A nanobody against a calcium-binding protein from Endozoicomonadaceae

A tyrosine on an acidic loop is the landmark of this site on a calcium-binding protein from Endozoicomonadaceae. Around it lie short helical stretches, a tryptophan and the chain's aromatic tail. All structures here are models, and every effect on binding is a computed estimate that no experiment has checked.

Target: MDIQHQPSMQNLIEDEIVVDCYDSEEVVSGWYHWLYDQMKFPFTARCIHETRGSLLRVDETVTVTDMGDMDECDAGMRVLIEWKDRTCSVPLEQLVYEGEDKNTQQAIKVWNYWMQQGYSF

Starting nanobody: QVQLVESGGGLVQAGGSLRLSCGASGTTSGILAMGWYRQASGKQRELVASIFNSGRTHYADSVKGRFTISRDNAKNTVYLQMNSLKPEDTAVYYCKALRFYGGKVYDYWGQGTQVTVSS

Numbering runs sequentially along each chain and follows no antibody scheme. At the outset, binder Tyr37, Leu47, Ser50, His58, Lys96 and Leu98 surround target Tyr22. The binder's CDR2 faces target Glu14 and Asp15, while its CDR3 stretches from target Ser24 to Trp114. Each design adds mutations to the binder of the incumbent, the best design so far, and is judged against it.

1. With N53Y in CDR2 and V105Q in CDR3, predicted affinity decreases. Binder Asn53 only grazes target Glu14, while Val105 rests against target Ser24 and Val27. The mutant cannot be placed reliably, but a bulky ring at 53 or a polar amide beside a target valine could each be unwelcome.

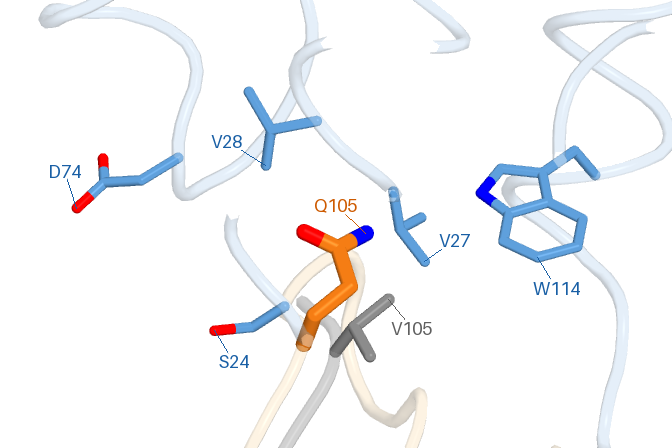
V105Q near target Ser24, Val27 and Trp114, with the old side chain gray, the new one orange and target residues blue. Only one of the repeated predictions is pictured each time, with dashes for its possible hydrogen bonds; the text follows the consensus of the predictions, so the two can differ.

2. H58M in CDR2 and K96R in CDR3 bring a large decrease in predicted affinity. Both original residues hydrogen-bond to target Tyr22, Lys96 through the tyrosine's backbone. Methionine is a poor substitute for histidine's polar ring, and arginine may be too broad for the lysine's place, though the new pose is too uncertain to tell.

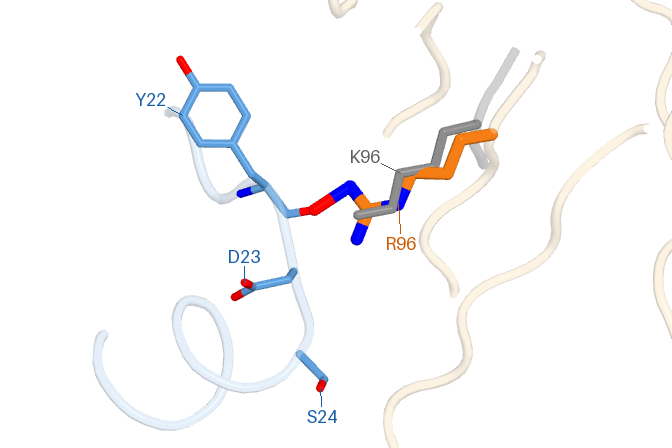
K96R beside target Tyr22, Asp23 and Ser24.

3. Predicted affinity decreases with Y101F and G102V in CDR3. Binder Tyr101 merely brushes target Tyr119, and Gly102 has no steady partner, so contacts explain little. No trustworthy pose emerges; a branched valine might restrict the loop's shape.

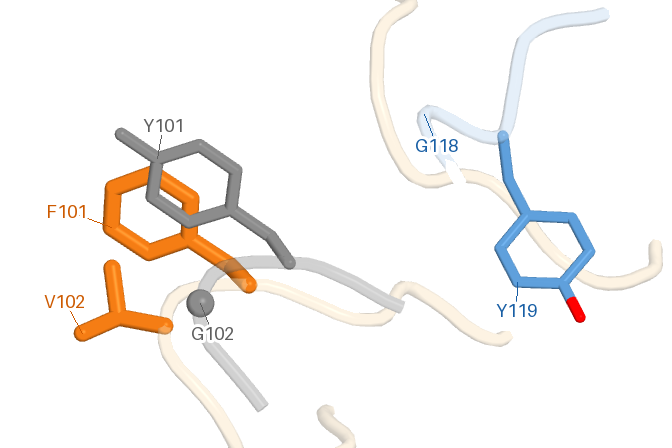
Y101F and G102V near target Gly118 and Tyr119.

4. L32I in CDR1 and D107E in CDR3 also decrease predicted affinity. Binder Leu32 lies against target Trp114, and Asp107 hydrogen-bonds to both the side chain and backbone of target Ser24. Glutamate keeps the charge but may overshoot that geometry, which the uncertain mutant model cannot confirm.

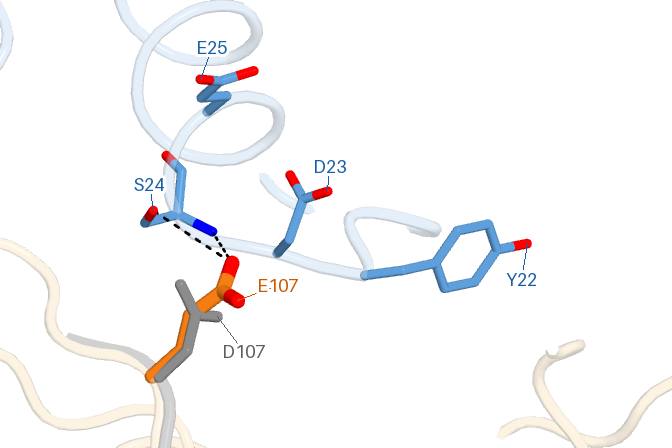
D107E beside target Asp23, Ser24 and Glu25.

5. With N53A in CDR2 and F100V in CDR3, predicted affinity increases, making this the incumbent. Binder Ala53 meets target Phe121, which the asparagine did not. Val100 keeps target Trp114 and trades Met115 and Gln117 for Tyr119. Binder Phe52 gains target Glu14, and the Gly103 backbone hydrogen-bonds to target Trp114, although binder Lys104 loses its salt bridge to target Asp74. The smaller side chains may together let the aromatic tail settle closer.

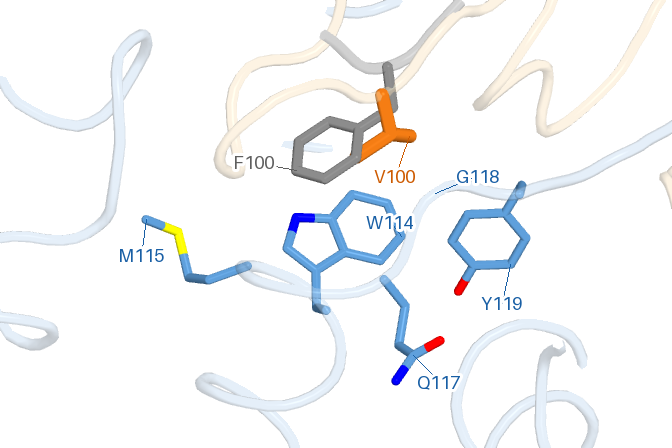
F100V among target Trp114, Met115, Gln117 and Tyr119.

6. A53I and R56K in CDR2, with L98F in CDR3, decrease predicted affinity sharply. In the incumbent, Ala53 touches target Phe121, Arg56 engages target Asp15 and the Glu14 backbone, and Leu98 sits against target Tyr22 and Asp23. Crowding at 53 or 98, or the loss of arginine's forked hydrogen-bonding group, is plausible, but the mutant has no dependable pose.

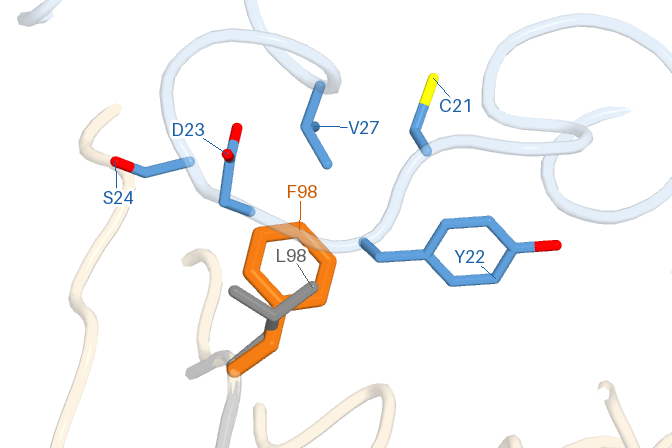
L98F, laid onto the incumbent's pose, near target Tyr22, Asp23 and Val27.

7. S54N in CDR2, with G102N and V105P in CDR3, increases predicted affinity, and all three are carried forward. Binder Pro105 keeps target Ser24 and Val27 and exchanges Trp114 for Val28; its ring suits this nonpolar patch and may stiffen the loop. Asn54 leans on target Glu14 where serine made a hydrogen bond, and position 102 still only skims target Met115. Binder Leu98 now reaches target Ser24 and Val27, and Phe52 shifts from target Glu14 to Cys21, while Tyr37 loses its bond to the target Tyr22 backbone. The credit cannot be divided.

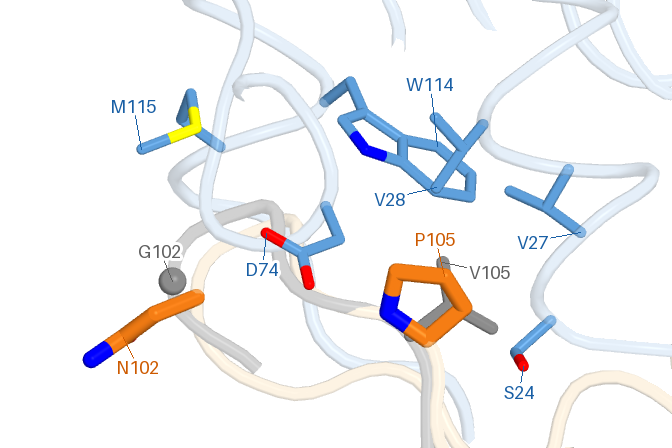
V105P and G102N near target Val27, Val28, Trp114 and Met115.

8. Predicted affinity decreases steeply with G30Q in CDR1 and A53V in CDR2. Binder Gln30 preserves the backbone hydrogen bond to target Tyr119 and adds contact with Gly118, while Val53 touches target Tyr119 as well as Phe121. Yet target Tyr22 loses its contact with binder Leu47 and its hydrogen bond to His58. Added bulk at the tail may shift the binder at the tyrosine's expense.

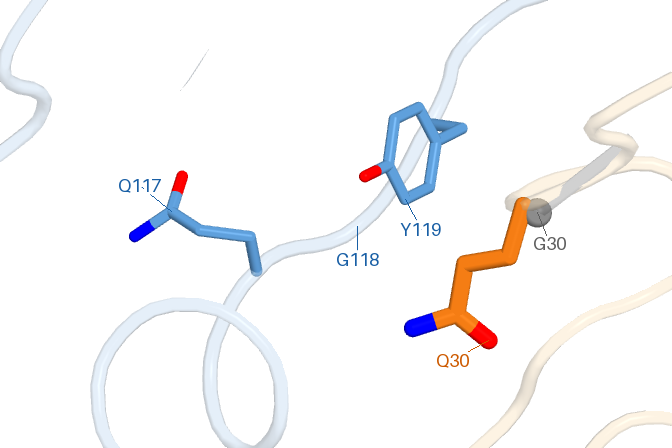
G30Q beside target Gln117, Gly118 and Tyr119.

9. I31V in CDR1 with K96R in CDR3 gives a large decrease in predicted affinity. Binder Ile31 contacts target Phe121, which valine may reach less well, and Lys96 holds the target Tyr22 backbone. The mutant's placement is unreliable. K96R has now accompanied two steep losses, making it suspect, although it is never tested alone.

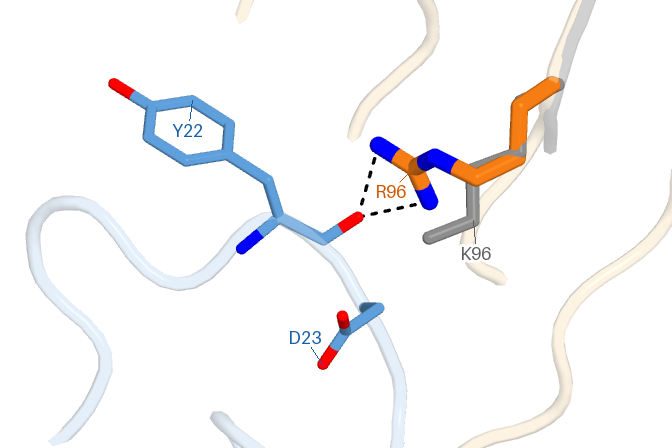
K96R next to target Tyr22 and Asp23.

10. K104R and P105V in CDR3 decrease predicted affinity. Arginine touches target Ala75 just as lysine does. Val105 regains target Trp114 but gives up Val28, and binder Leu98 withdraws from target Ser24 and Val27. This undoes part of the rearrangement in design 7, suggesting that proline helps seat the loop.

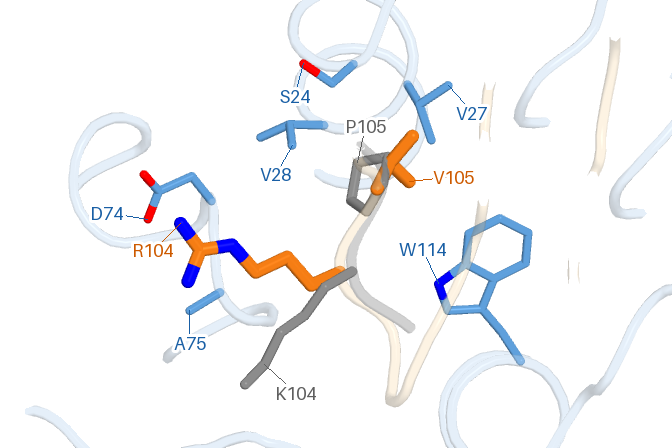
P105V and K104R near target Val27, Val28, Ala75 and Trp114.

11. With M34V in CDR1 and P105A in CDR3, predicted affinity decreases markedly. Binder Val34 still touches target Phe121, but framework Val78 no longer does, and Ala105 falls short of target Val28. The salt bridge from binder Arg56 to target Asp15 also disappears. Shortening both side chains may loosen the fit broadly.

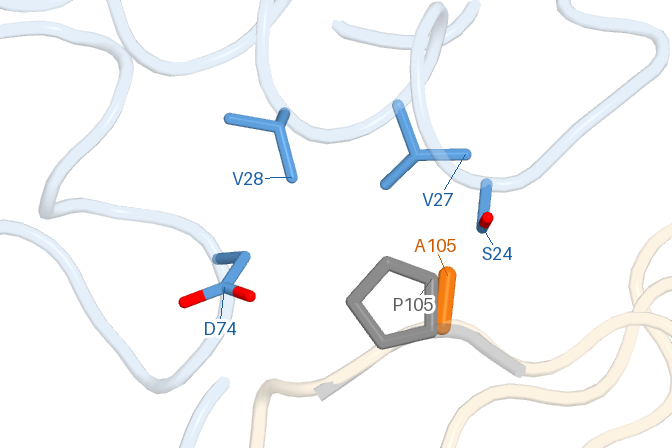
P105A beside target Ser24, Val27 and Val28.

12. V100L and N102M in CDR3 produce a large decrease in predicted affinity. Binder Leu100 keeps target Trp114 and adds Tyr119, while Met102, like asparagine, hardly reaches target Met115. Only binder Phe52's contact with target Cys21 is lost, so the contacts do not explain the size of the drop.

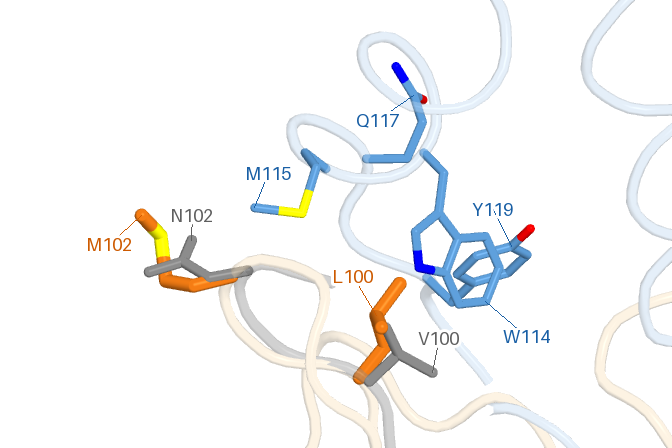
V100L and N102M near target Trp114, Met115 and Tyr119.

13. Predicted affinity decreases greatly with A53L in CDR2 and G103L in CDR3. Binder Ala53 fits against target Phe121, and Gly103 hydrogen-bonds through its backbone to target Trp114. Leucine could obstruct either close approach, though no convincing pose is available to show it.

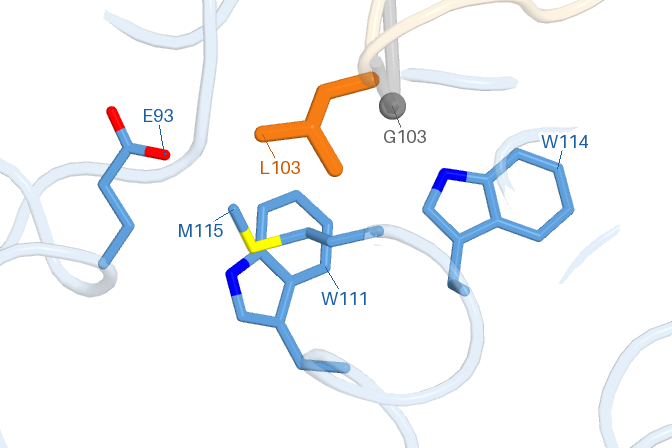
G103L near target Trp111, Trp114 and Met115.

14. L32Y in CDR1, A53S in CDR2 and Y106G in CDR3 decrease predicted affinity. Binder Tyr32 keeps target Tyr119 and adds Val18, while position 106 remains marginal to target Ser24. Ser53 has only glancing contact with target Phe121, so that spot may prefer a nonpolar methyl group. The glycine could also make CDR3 floppier.

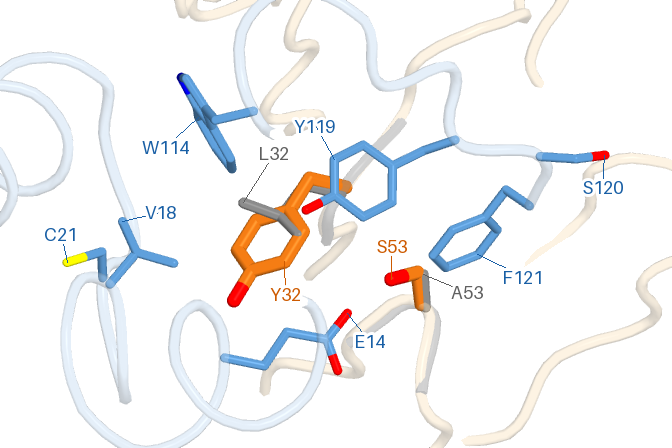
L32Y and A53S among target Glu14, Val18, Tyr119 and Phe121.

15. S50W in CDR2, with K104Y and P105L in CDR3, decreases predicted affinity substantially. Binder Trp50 still touches target Tyr22, Tyr104 still touches target Ala75, and Leu105 adds target Trp114 to proline's partners. However, binder His58 loses its hydrogen bond to target Tyr22, and Lys96 parts from target Asp23. The large indole may crowd the tyrosine's pocket.

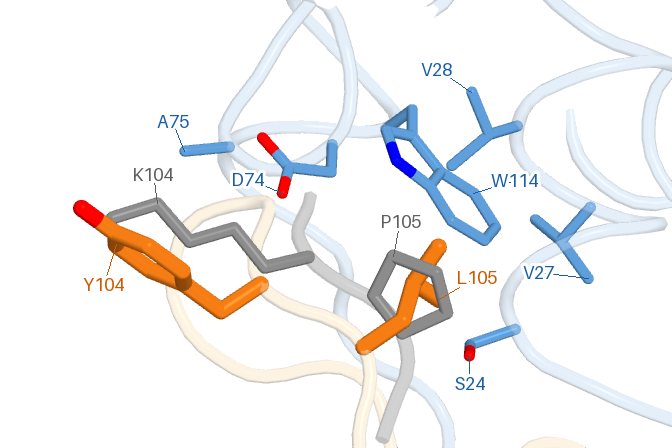
P105L and K104Y near target Val27, Val28, Ala75 and Trp114.

16. With L98Q and N102E in CDR3 comes a steep decrease in predicted affinity. Binder Leu98 spans target Tyr22, Asp23, Ser24 and Val27, whereas Asn102 is peripheral. The mutant pose is doubtful, but glutamine would put a polar group in a packed position, and glutamate adds negative charge near an acidic target.

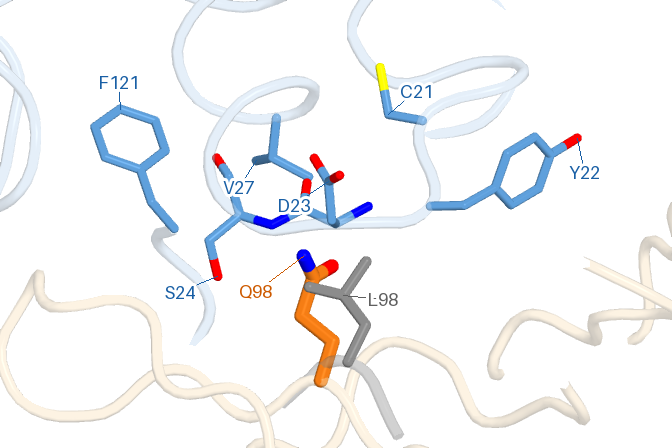
L98Q beside target Tyr22, Asp23, Ser24 and Val27.

17. L98I and K104R in CDR3 increase predicted affinity, and this design becomes the incumbent. Binder Ile98 keeps target Tyr22 and Asp23 but releases Ser24 and Val27. Arg104 reaches target Asp74 as well as Ala75, a suitable place for positive charge. Binder Tyr37 recovers its bond to the target Tyr22 backbone, and Leu32 and Phe52 gain target Glu14 as Phe52 leaves Cys21. K104R also appears in design 10, so any benefit from it may depend on its neighbors.

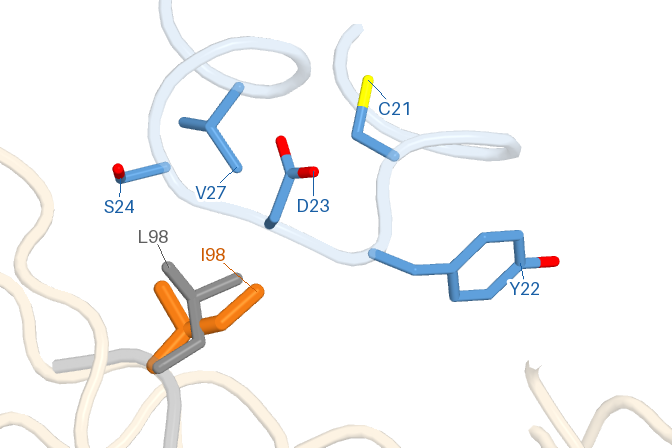
L98I beside target Cys21, Tyr22, Asp23 and Val27.

18. Predicted affinity decreases with N54R in CDR2 and Y106Q in CDR3. In the incumbent, Asn54 hydrogen-bonds to target Asn11, Glu14 and Asp15. Arginine keeps these partners and forms a salt bridge with Asp15, while position 106 stays at the fringe of target Ser24. But binder Leu32 and Ala53 lose their interactions with target Glu14, and Arg104 leaves target Asp74. The new charge pair may not repay those shifts.

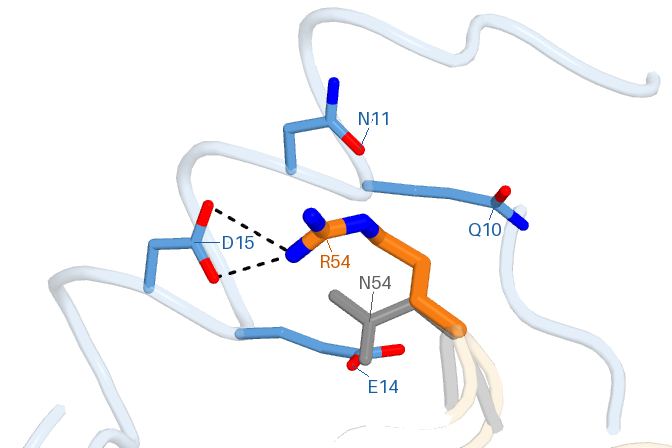
N54R near target Asn11, Glu14 and Asp15.

The best overall is design 17, which carries N53A, S54N, L98I, F100V, G102N, K104R and V105P. Its predicted affinity is far higher than that of the starting nanobody, and its interface is modeled with confidence.

Final nanobody: QVQLVESGGGLVQAGGSLRLSCGASGTTSGILAMGWYRQASGKQRELVASIFANGRTHYADSVKGRFTISRDNAKNTVYLQMNSLKPEDTAVYYCKAIRVYNGRPYDYWGQGTQVTVSS

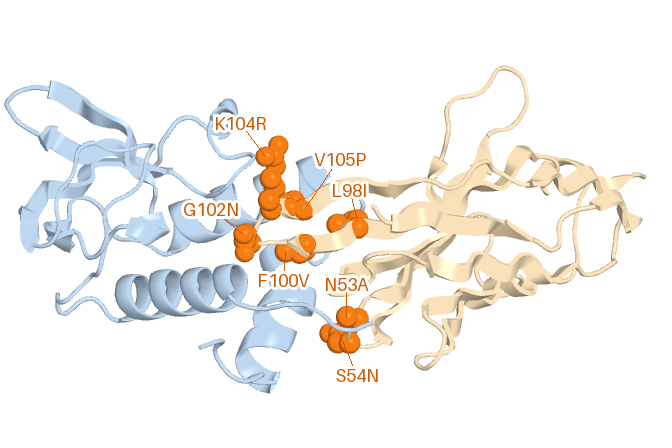
The final complex, with the target pale blue, the binder pale orange and side chains that differ from the start as orange spheres.

The predictions favor a binder that encloses target Tyr22, with hydrogen bonds from Tyr37, His58 and Lys96, a small Ser50, and nonpolar support from Leu47, Phe52 and Ile98. Target Phe121 is best met by binder Ile31, Met34, Val78 and a compact Ala53. Target Trp114 suits binder Leu32, Val100 and the backbone of Gly103, while binder Gly30 pairs with the backbone of target Tyr119. Binder Pro105 covers target Val27 and Val28. Polar groups complete the fit: binder Asn54 and Arg56 at target Glu14 and Asp15, Asp107 at target Ser24, and Arg104 beside target Asp74.

Because the mutations come in groups, the cautions are inferences too. The models disfavor designs with anything larger or more polar than alanine at binder position 53, added bulk at 50 or 103, arginine at 96, an aromatic or polar residue at 98, or a replacement for Pro105. Extra contacts tend not to raise predicted affinity when they come with a looser hold on target Tyr22 or Glu14.